The surface our binder covered was a largely helical patch near the N-terminus of an RNA polymerase sigma subunit from Paenibacillus, with hydrophobic side chains in the middle and polar and charged ones around the rim.

The target sequence: MPNHIEQIVQEIQQGDIEQFRTVIQQFQRQIYVYCKCLLNDKDQAEDAVQEIFIKSYQDMNSYSPTVSFQAWLYKIAYNHCLNLNKKKARDRKFFHTLKELYRPSLQHQIDSPSELQYLLNPLTMEEKHILLLRAVEEYTYDEIAEVMDLKSATIRKKYERLRKKLKNEHHAQEGGYIHESAFHKSRG

The starting minibinder: SIFEFIRRYFRFFSEDDEDFDEELRELVEELEEDEDLSDEEKVRRLLDAALELYREKRAEGKKPSPKFEQFIIFLYYVEQRYFPPQ

In silico complex, binder last:
């Protein structure tokens, strides 16, 4: 992983559009997984990733490194996915043809229903966002609070509530249990 | 085809935008009609031409339009998503 993403972002802010290729290379897969988790729709997630990168470039000059560029990018992704739930469908036609060319067996592997997505279905978008930031990306409550413009105590309370929701959902469905650490493996 | 989709994006955003110059417009038409080049080769040639034009504008102290920059970002996304360097 490049240790210099913040330096690359500074170069982009100074006018070096060519460095944005590196931003896309580094983040596109994790943003896709994030969007897939939030939207639970492969086609919508693919459209979202593209629009998120365009938006992040447009907004690049407003970025200041308070937590990290990655956290800022997730904020853009969250807001975009939230807006997509409010407006269904029409803008997706613009990118529909690309999906048809890349529908084959590789997409089936990515698109397979996962136990994780089934457990995420009862969560609100906000809860999914907090869960992914806390459990997968391992941001602290203070960092998440900064990103979401909420108080750290509010984030902690929301996170504890969603953990109980996940524990109860797991018991109802399979009789097993979920360890919080299972969500941390995406860093590997 | 991926390039047909790119051509529609190009046409929609290049209308009345001076940074999409005539040479670039002619290249898009040539690439669409070329039956020998793969979509990957077409995308890479178009990206190279757009970047060259961007560099020329920047060397003159000019900033290309937001639509032109957006087109470059779109081409980067297509390249990295569908034709990553390996």
């Amino acid at each position: 992983m490049p240790n210099h993403i913040e330096q690359i972002v500074q170069e982009i802010q100074q006018g070096d559009i060519e460095q944005f290729r590196t931003v896309i290379q580094q983040f596109q897969r994790q943003i896709y997984v994030y969007c897939k988790c939030l939207l639970n729709d492969k086609d919508q997630a693919e459209d979202a990733v593209q629009e998120i990168f365009i938006k992040s470039y447009q907004d690049m000059n407003s970025y200041s490194p308070t937590v990290s560029f990655q956290a800022w990018l997730y904020k853009i992704a969250y807001n975009h996915c939230l807006n997509l739930n409010k407006k269904k469908a029409r803008d997706r036609k613009f990118f529909h043809t690309l999906k048809e060319l890349y529908r084959p067996s590789l997409q089936h592997q990515i698109d397979s229903p996962s136990e994780l997505q089934y457990l995420l279905n009862p969560l609100t978008m906000e809860e999914k966002h907090i869960l992914l930031l806390r459990a997968v990306e391992e941001y602290t409550y203070d960092e998440i609070a900064e990103v979401m413009d909420l108080k750290s105590a509010t984030i902690r309370k929301k996170y504890e509530r969603l953990r109980k929701k996940l524990k109860n959902e797991h018991h109802a469905q399979e009789g097993g249990y979920i360890h919080e650490s299972a969500f941390h493996k995406s860093r590997g | 085809s991926i390039f047909e989709f790119i051509r529609r994006y190009f046409r929609f955003f290049s209308e009345d935008d001076e940074d999409f110059d005539e040479e670039l417009r002619e290249l898009v038409e040539e690439l669409e009609e070329d039956e020998d080049l793969s979509d990957e080769e077409k995308v890479r040639r178009l990206l190279d031409a757009a970047l060259e034009l961007y560099r020329e504008k920047r060397a003159e102290g000019k900033k290309p339009s937001p639509k032109f920059e957006q087109f470059i970002i779109f081409l980067y996304y297509v390249e990295q998503r569908y034709f990553p360097p390996q």

Every structure and every effect on binding was computed by a model, not measured. Each step edited the incumbent, the best binder so far, and was compared with it.

We began with F5→I, in the binder's first helix, where phenylalanine rested on target L98. The prediction was essentially no change in binding, so the starting design stayed. Isoleucine touched target L98 and L101, suggesting that another hydrophobic side chain could serve here.

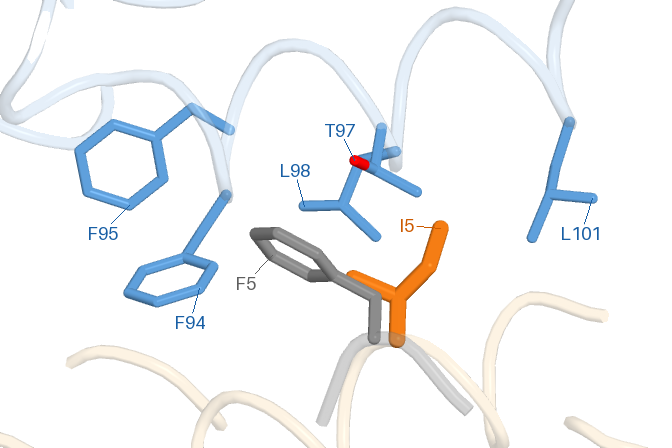
F5→I near target L98 and L101, with the old side chain gray, the new one orange and target residues blue. Only one of the repeated predictions is pictured each time, with dashes for its possible hydrogen bonds; the discussion ignores those that don't recur across predictions.

Next came Y54→F in helix 3, with Y77→L and E79→L in helix 4. Y54 had hydrogen-bonded to the target's G15 backbone and touched I17, Y77 had lain against target I24, V49 and Q50, and E79 had formed a salt bridge with target R21. Applied to the incumbent, the set weakened predicted binding and was dropped. F54 and L77 still packed, but the hydrogen bond and salt bridge were gone, and either loss could have contributed.

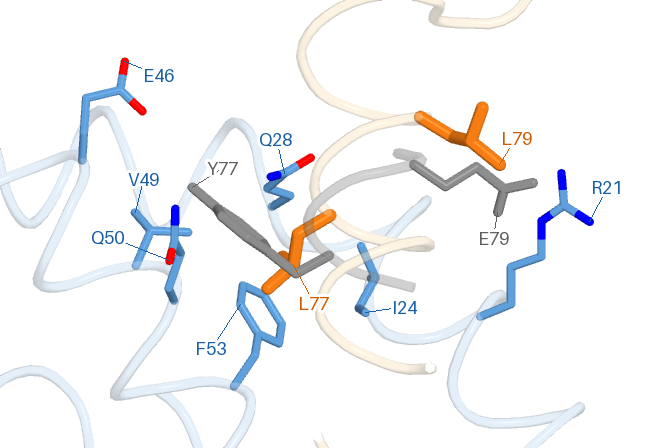
Y77→L and E79→L among target R21, I24, Q50 and F53.

The third step combined F13→Y, E69→Q and Y76→L. F13 had no stable contact; in helix 4, E69 touched target I17 and hydrogen-bonded to Y57, while Y76 leaned on target E18 and R21. For this binder, the trio helped predicted binding greatly, and all three edits entered the incumbent. Y13 stayed clear, Q69 kept glutamate's contacts, and L76 met target F20 and R21. Elsewhere, binder R58 bonded to the target's Q14 backbone and binder Y77 reached target F53. Closer hydrophobic packing may have helped, but no edit was isolated.

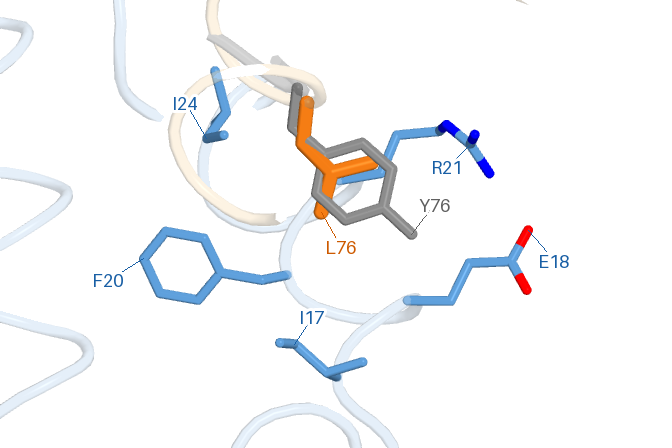
Y76→L beside target E18, F20 and R21.

Y77→N replaced the ring lying across target I24, V49, Q50 and F53. The computed verdict was inconsequential, and tyrosine stayed. Asparagine retained only target Q50, so that broad packing apparently mattered less than it looked.

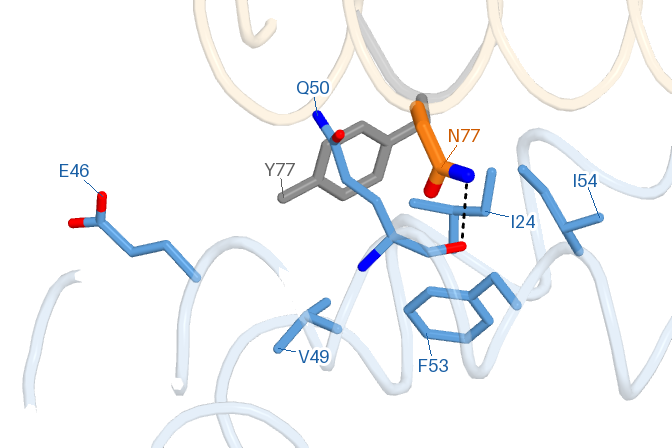
Y77→N facing target I24, V49, Q50 and F53.

We then looked at L47→D, in helix 3, where leucine just grazed target R21. The model saw no real difference, and we kept leucine. Aspartate also only grazed the arginine, so opposite charges nearby did not make a salt bridge.

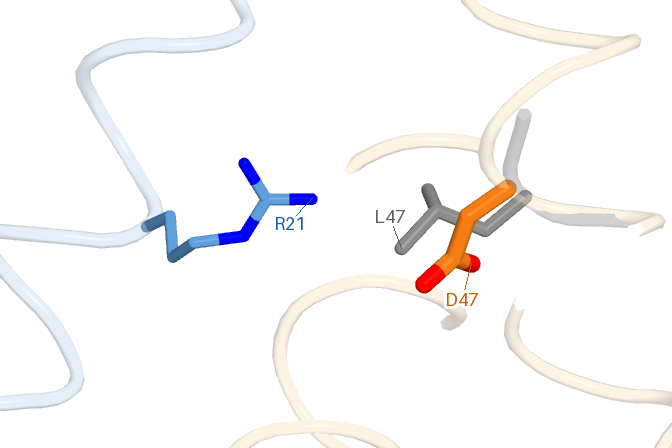
L47→D near target R21.

Q70→F, E79→Y and R81→Q came together in helix 4. Q70 had touched target I54 and Q58, E79 had paired with target R21, and R81 had brushed target Q28 and E46. The combination strongly disfavored binding in the model and was discarded. F70 moved onto target Y57 and Q58, and Q81 bonded to target Q28 and Y102. But Y79 could not replace the salt bridge, and binder Q80 lost its hold on target R21 and Q28, plausibly part of the cost.

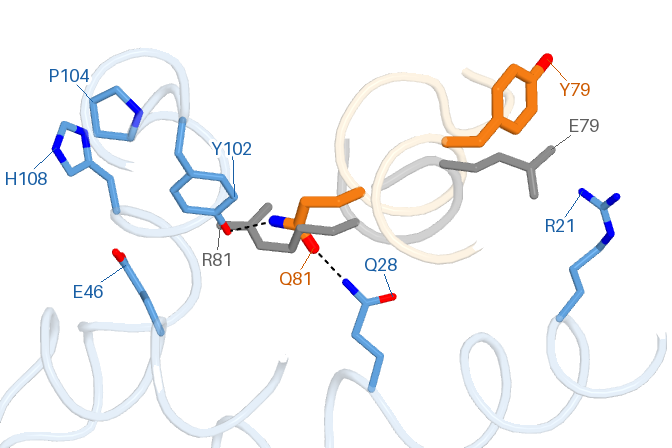
R81→Q and E79→Y around target R21, Q28, E46 and Y102.

Y82→I changed a helix 4 residue resting on target Y102. It was predicted to be binding-neutral and was not kept. Isoleucine touched the same residue, so an aromatic ring seemed optional.

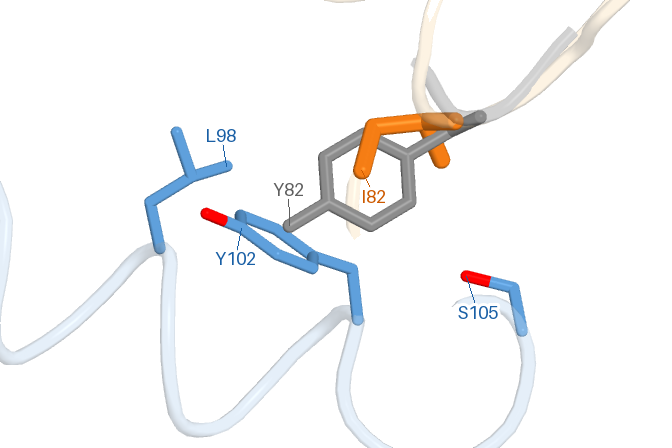
Y82→I beside target Y102.

In helix 3 we tried L51→S, R55→E and R58→Q. L51 had packed against target E18, R55 had formed a salt bridge with it, and R58 had bonded to the target's Q14 backbone. The computed verdict was severely detrimental, and the incumbent stood. S51 bonded to target E18 and Q58 to the target's G15 backbone, but E55 lost contact and binder Y54 lost its hydrogen bond. Turning a positive charge negative beside a glutamate was a likely contributor.

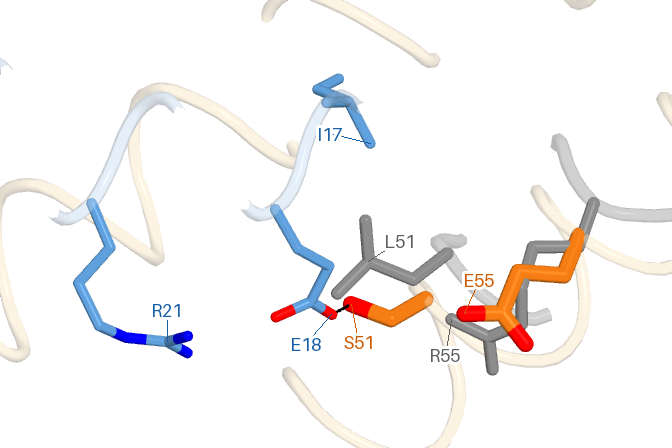
L51→S and R55→E near target I17, E18 and R21.

Then came F5→Y, Y9→K and L51→P. In this incumbent, F5 touched target F94, L98 and L101, Y9 touched target F94, and L51 touched target E18. Predicted binding fell, so none was kept. Y5 now bonded to target Q50, which K9 skimmed, leaving the hydrophobic contacts behind. P51 still met target E18, but proline may have strained helix 3, where Y54 again lost its hydrogen bond.

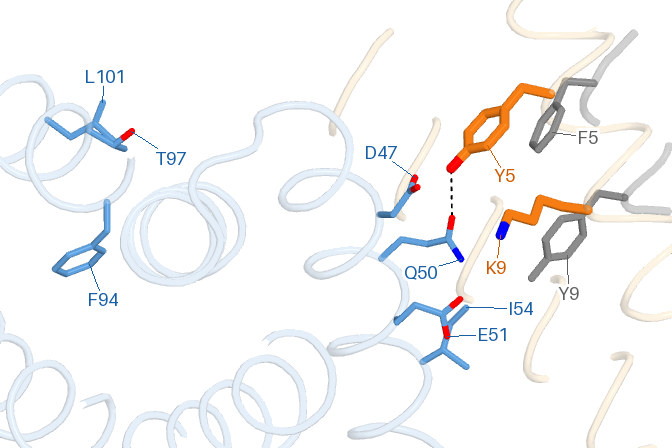
F5→Y and Y9→K near target Q50, F94 and L101.

R81→N, on its own, shortened the arginine that brushed target Q28 and E46. Applied to the incumbent, it disfavored predicted binding and was dropped. N81 made a backbone hydrogen bond with target S105, so the contacts hardly explained the decline; perhaps the positive charge near target E46 had been useful.

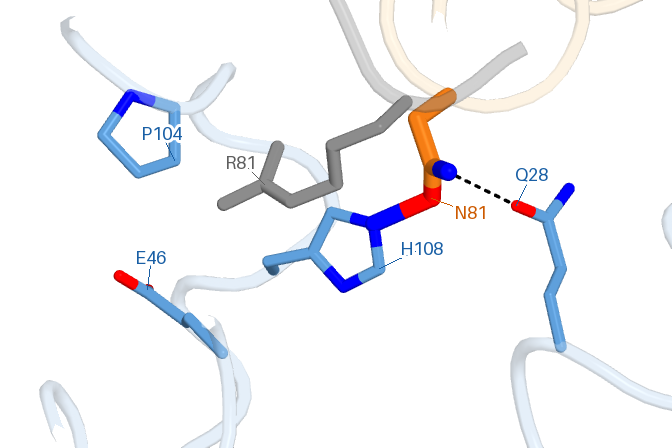
R81→N near target Q28, E46 and P104.

F74→T removed a helix 4 ring that lay against target Q50. For this binder, it was neutral in the model, and phenylalanine remained. Threonine only skimmed target Q50 and I54, implying that the plain ring added little.

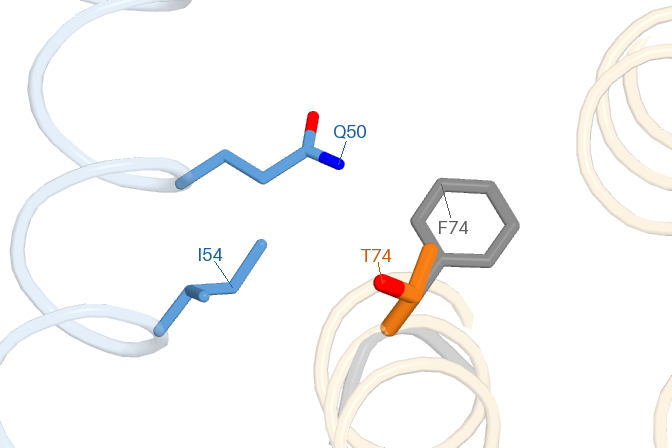
F74→T facing target Q50 and I54.

F74→Y altered that same ring on target Q50. The computed verdict was beneficial, and tyrosine joined the incumbent. The contact was unchanged and no new hydrogen bond appeared, so we could only guess that a ring with a polar tip suited the glutamine better.

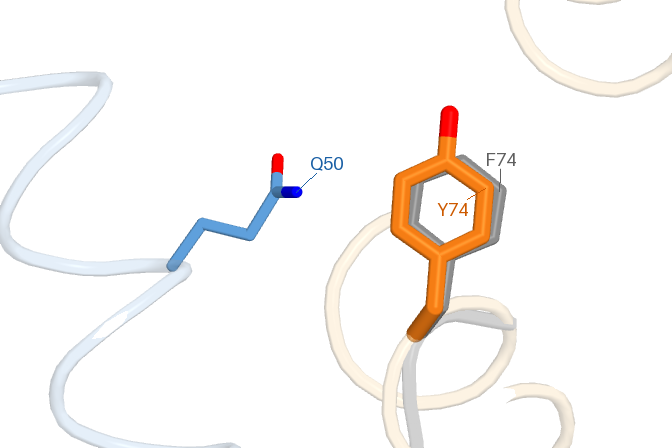
F74→Y against target Q50.

We next looked at Y74→F, L76→I and Q80→E. Y74 had touched target Q50, and L76 target F20 and R21; Q80 had packed on target R21 and I24, with a backbone hydrogen bond to Q28. The model called for weaker binding, and the incumbent held. E80 gained a salt bridge to target R21 and a bond to Q25 but lost Q28, while I76 lost target F20. F74 kept its contact, though undoing the previous gain might alone have explained the drop.

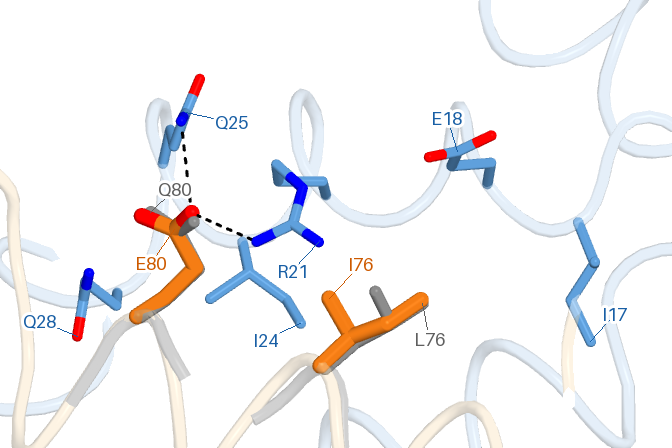
Q80→E and L76→I near target R21, I24, Q25 and Q28, with the old binder laid onto the new pose.

D39→E lengthened a helix 3 residue with no lasting target contact. It left predicted binding about the same and was not adopted. Glutamate made no contact either, presumably being too far away.

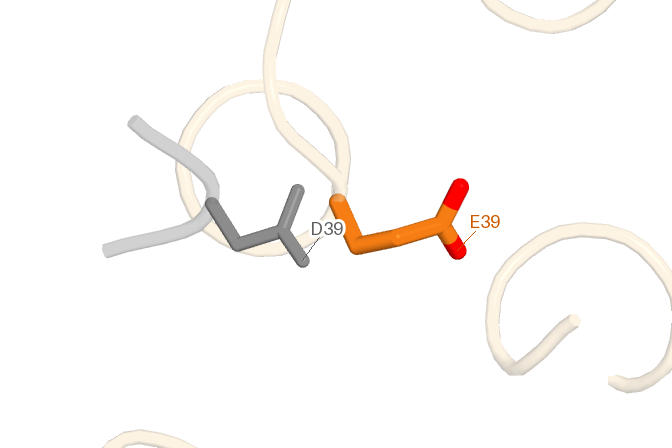
D39→E, with no target residue close enough to draw.

Y54→L replaced the tyrosine that bonded to the target's G15 backbone and touched I17. This single edit badly hindered predicted binding and was rejected. Leucine still touched target I17 but could not donate the hydrogen bond, and binder R58 shifted from target Q14 to G15. Phenylalanine had lacked that bond too, pointing to the hydroxyl, although the ring may also have mattered.

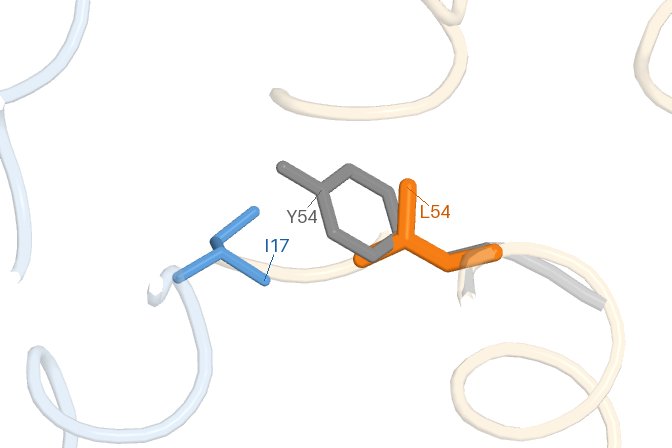
Y54→L beside target I17, with the old binder laid onto the new pose.

D36→E changed a loop residue with no steady partner on the target. The computed verdict was inconsequential, and aspartate stayed. Glutamate found no partner either, probably because the loop lay outside the interface.

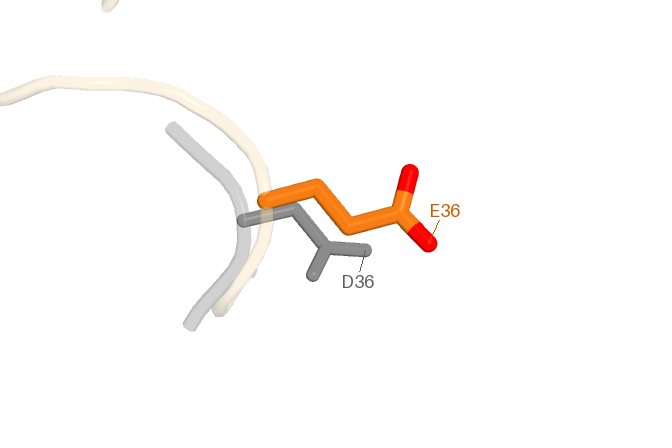
D36→E, with no target residue near enough to show.

The best design thus carried F13→Y, E69→Q, F74→Y and Y76→L. It had a confidently modelled interface and was predicted to bind far better than the start.

Its sequence: SIFEFIRRYFRFYSEDDEDFDEELRELVEELEEDEDLSDEEKVRRLLDAALELYREKRAEGKKPSPKFQQFIIYLLYVEQRYFPPQ

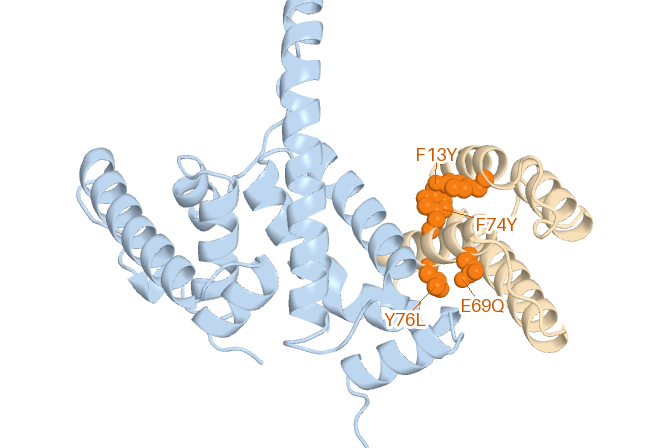
The final complex, with the target pale blue, the binder pale orange and side chains that differ from the start as orange spheres.

So what did this target want? The predictions favored helices 3 and 4 carrying the interface, with binder Y54 reaching the target's G15 backbone, Y74 against target Q50, and R81 near target E46. Each was supported by a single edit. On grouped evidence, they favored binder R55 opposite target E18, R58 at the target's Q14 backbone, E79 opposite target R21, Q69 by target Y57 and L76 over target F20. Binder I72 and I73 supplied hydrophobic packing around target I17 but went untested, while positions 5, 77 and 82 tolerated smaller side chains.

The predictions argued against losing the tyrosine at binder position 54 or the arginine at 81 and, less certainly, against breaking the rim's salt bridges, stripping helix 1's hydrophobic contacts or putting proline in helix 3.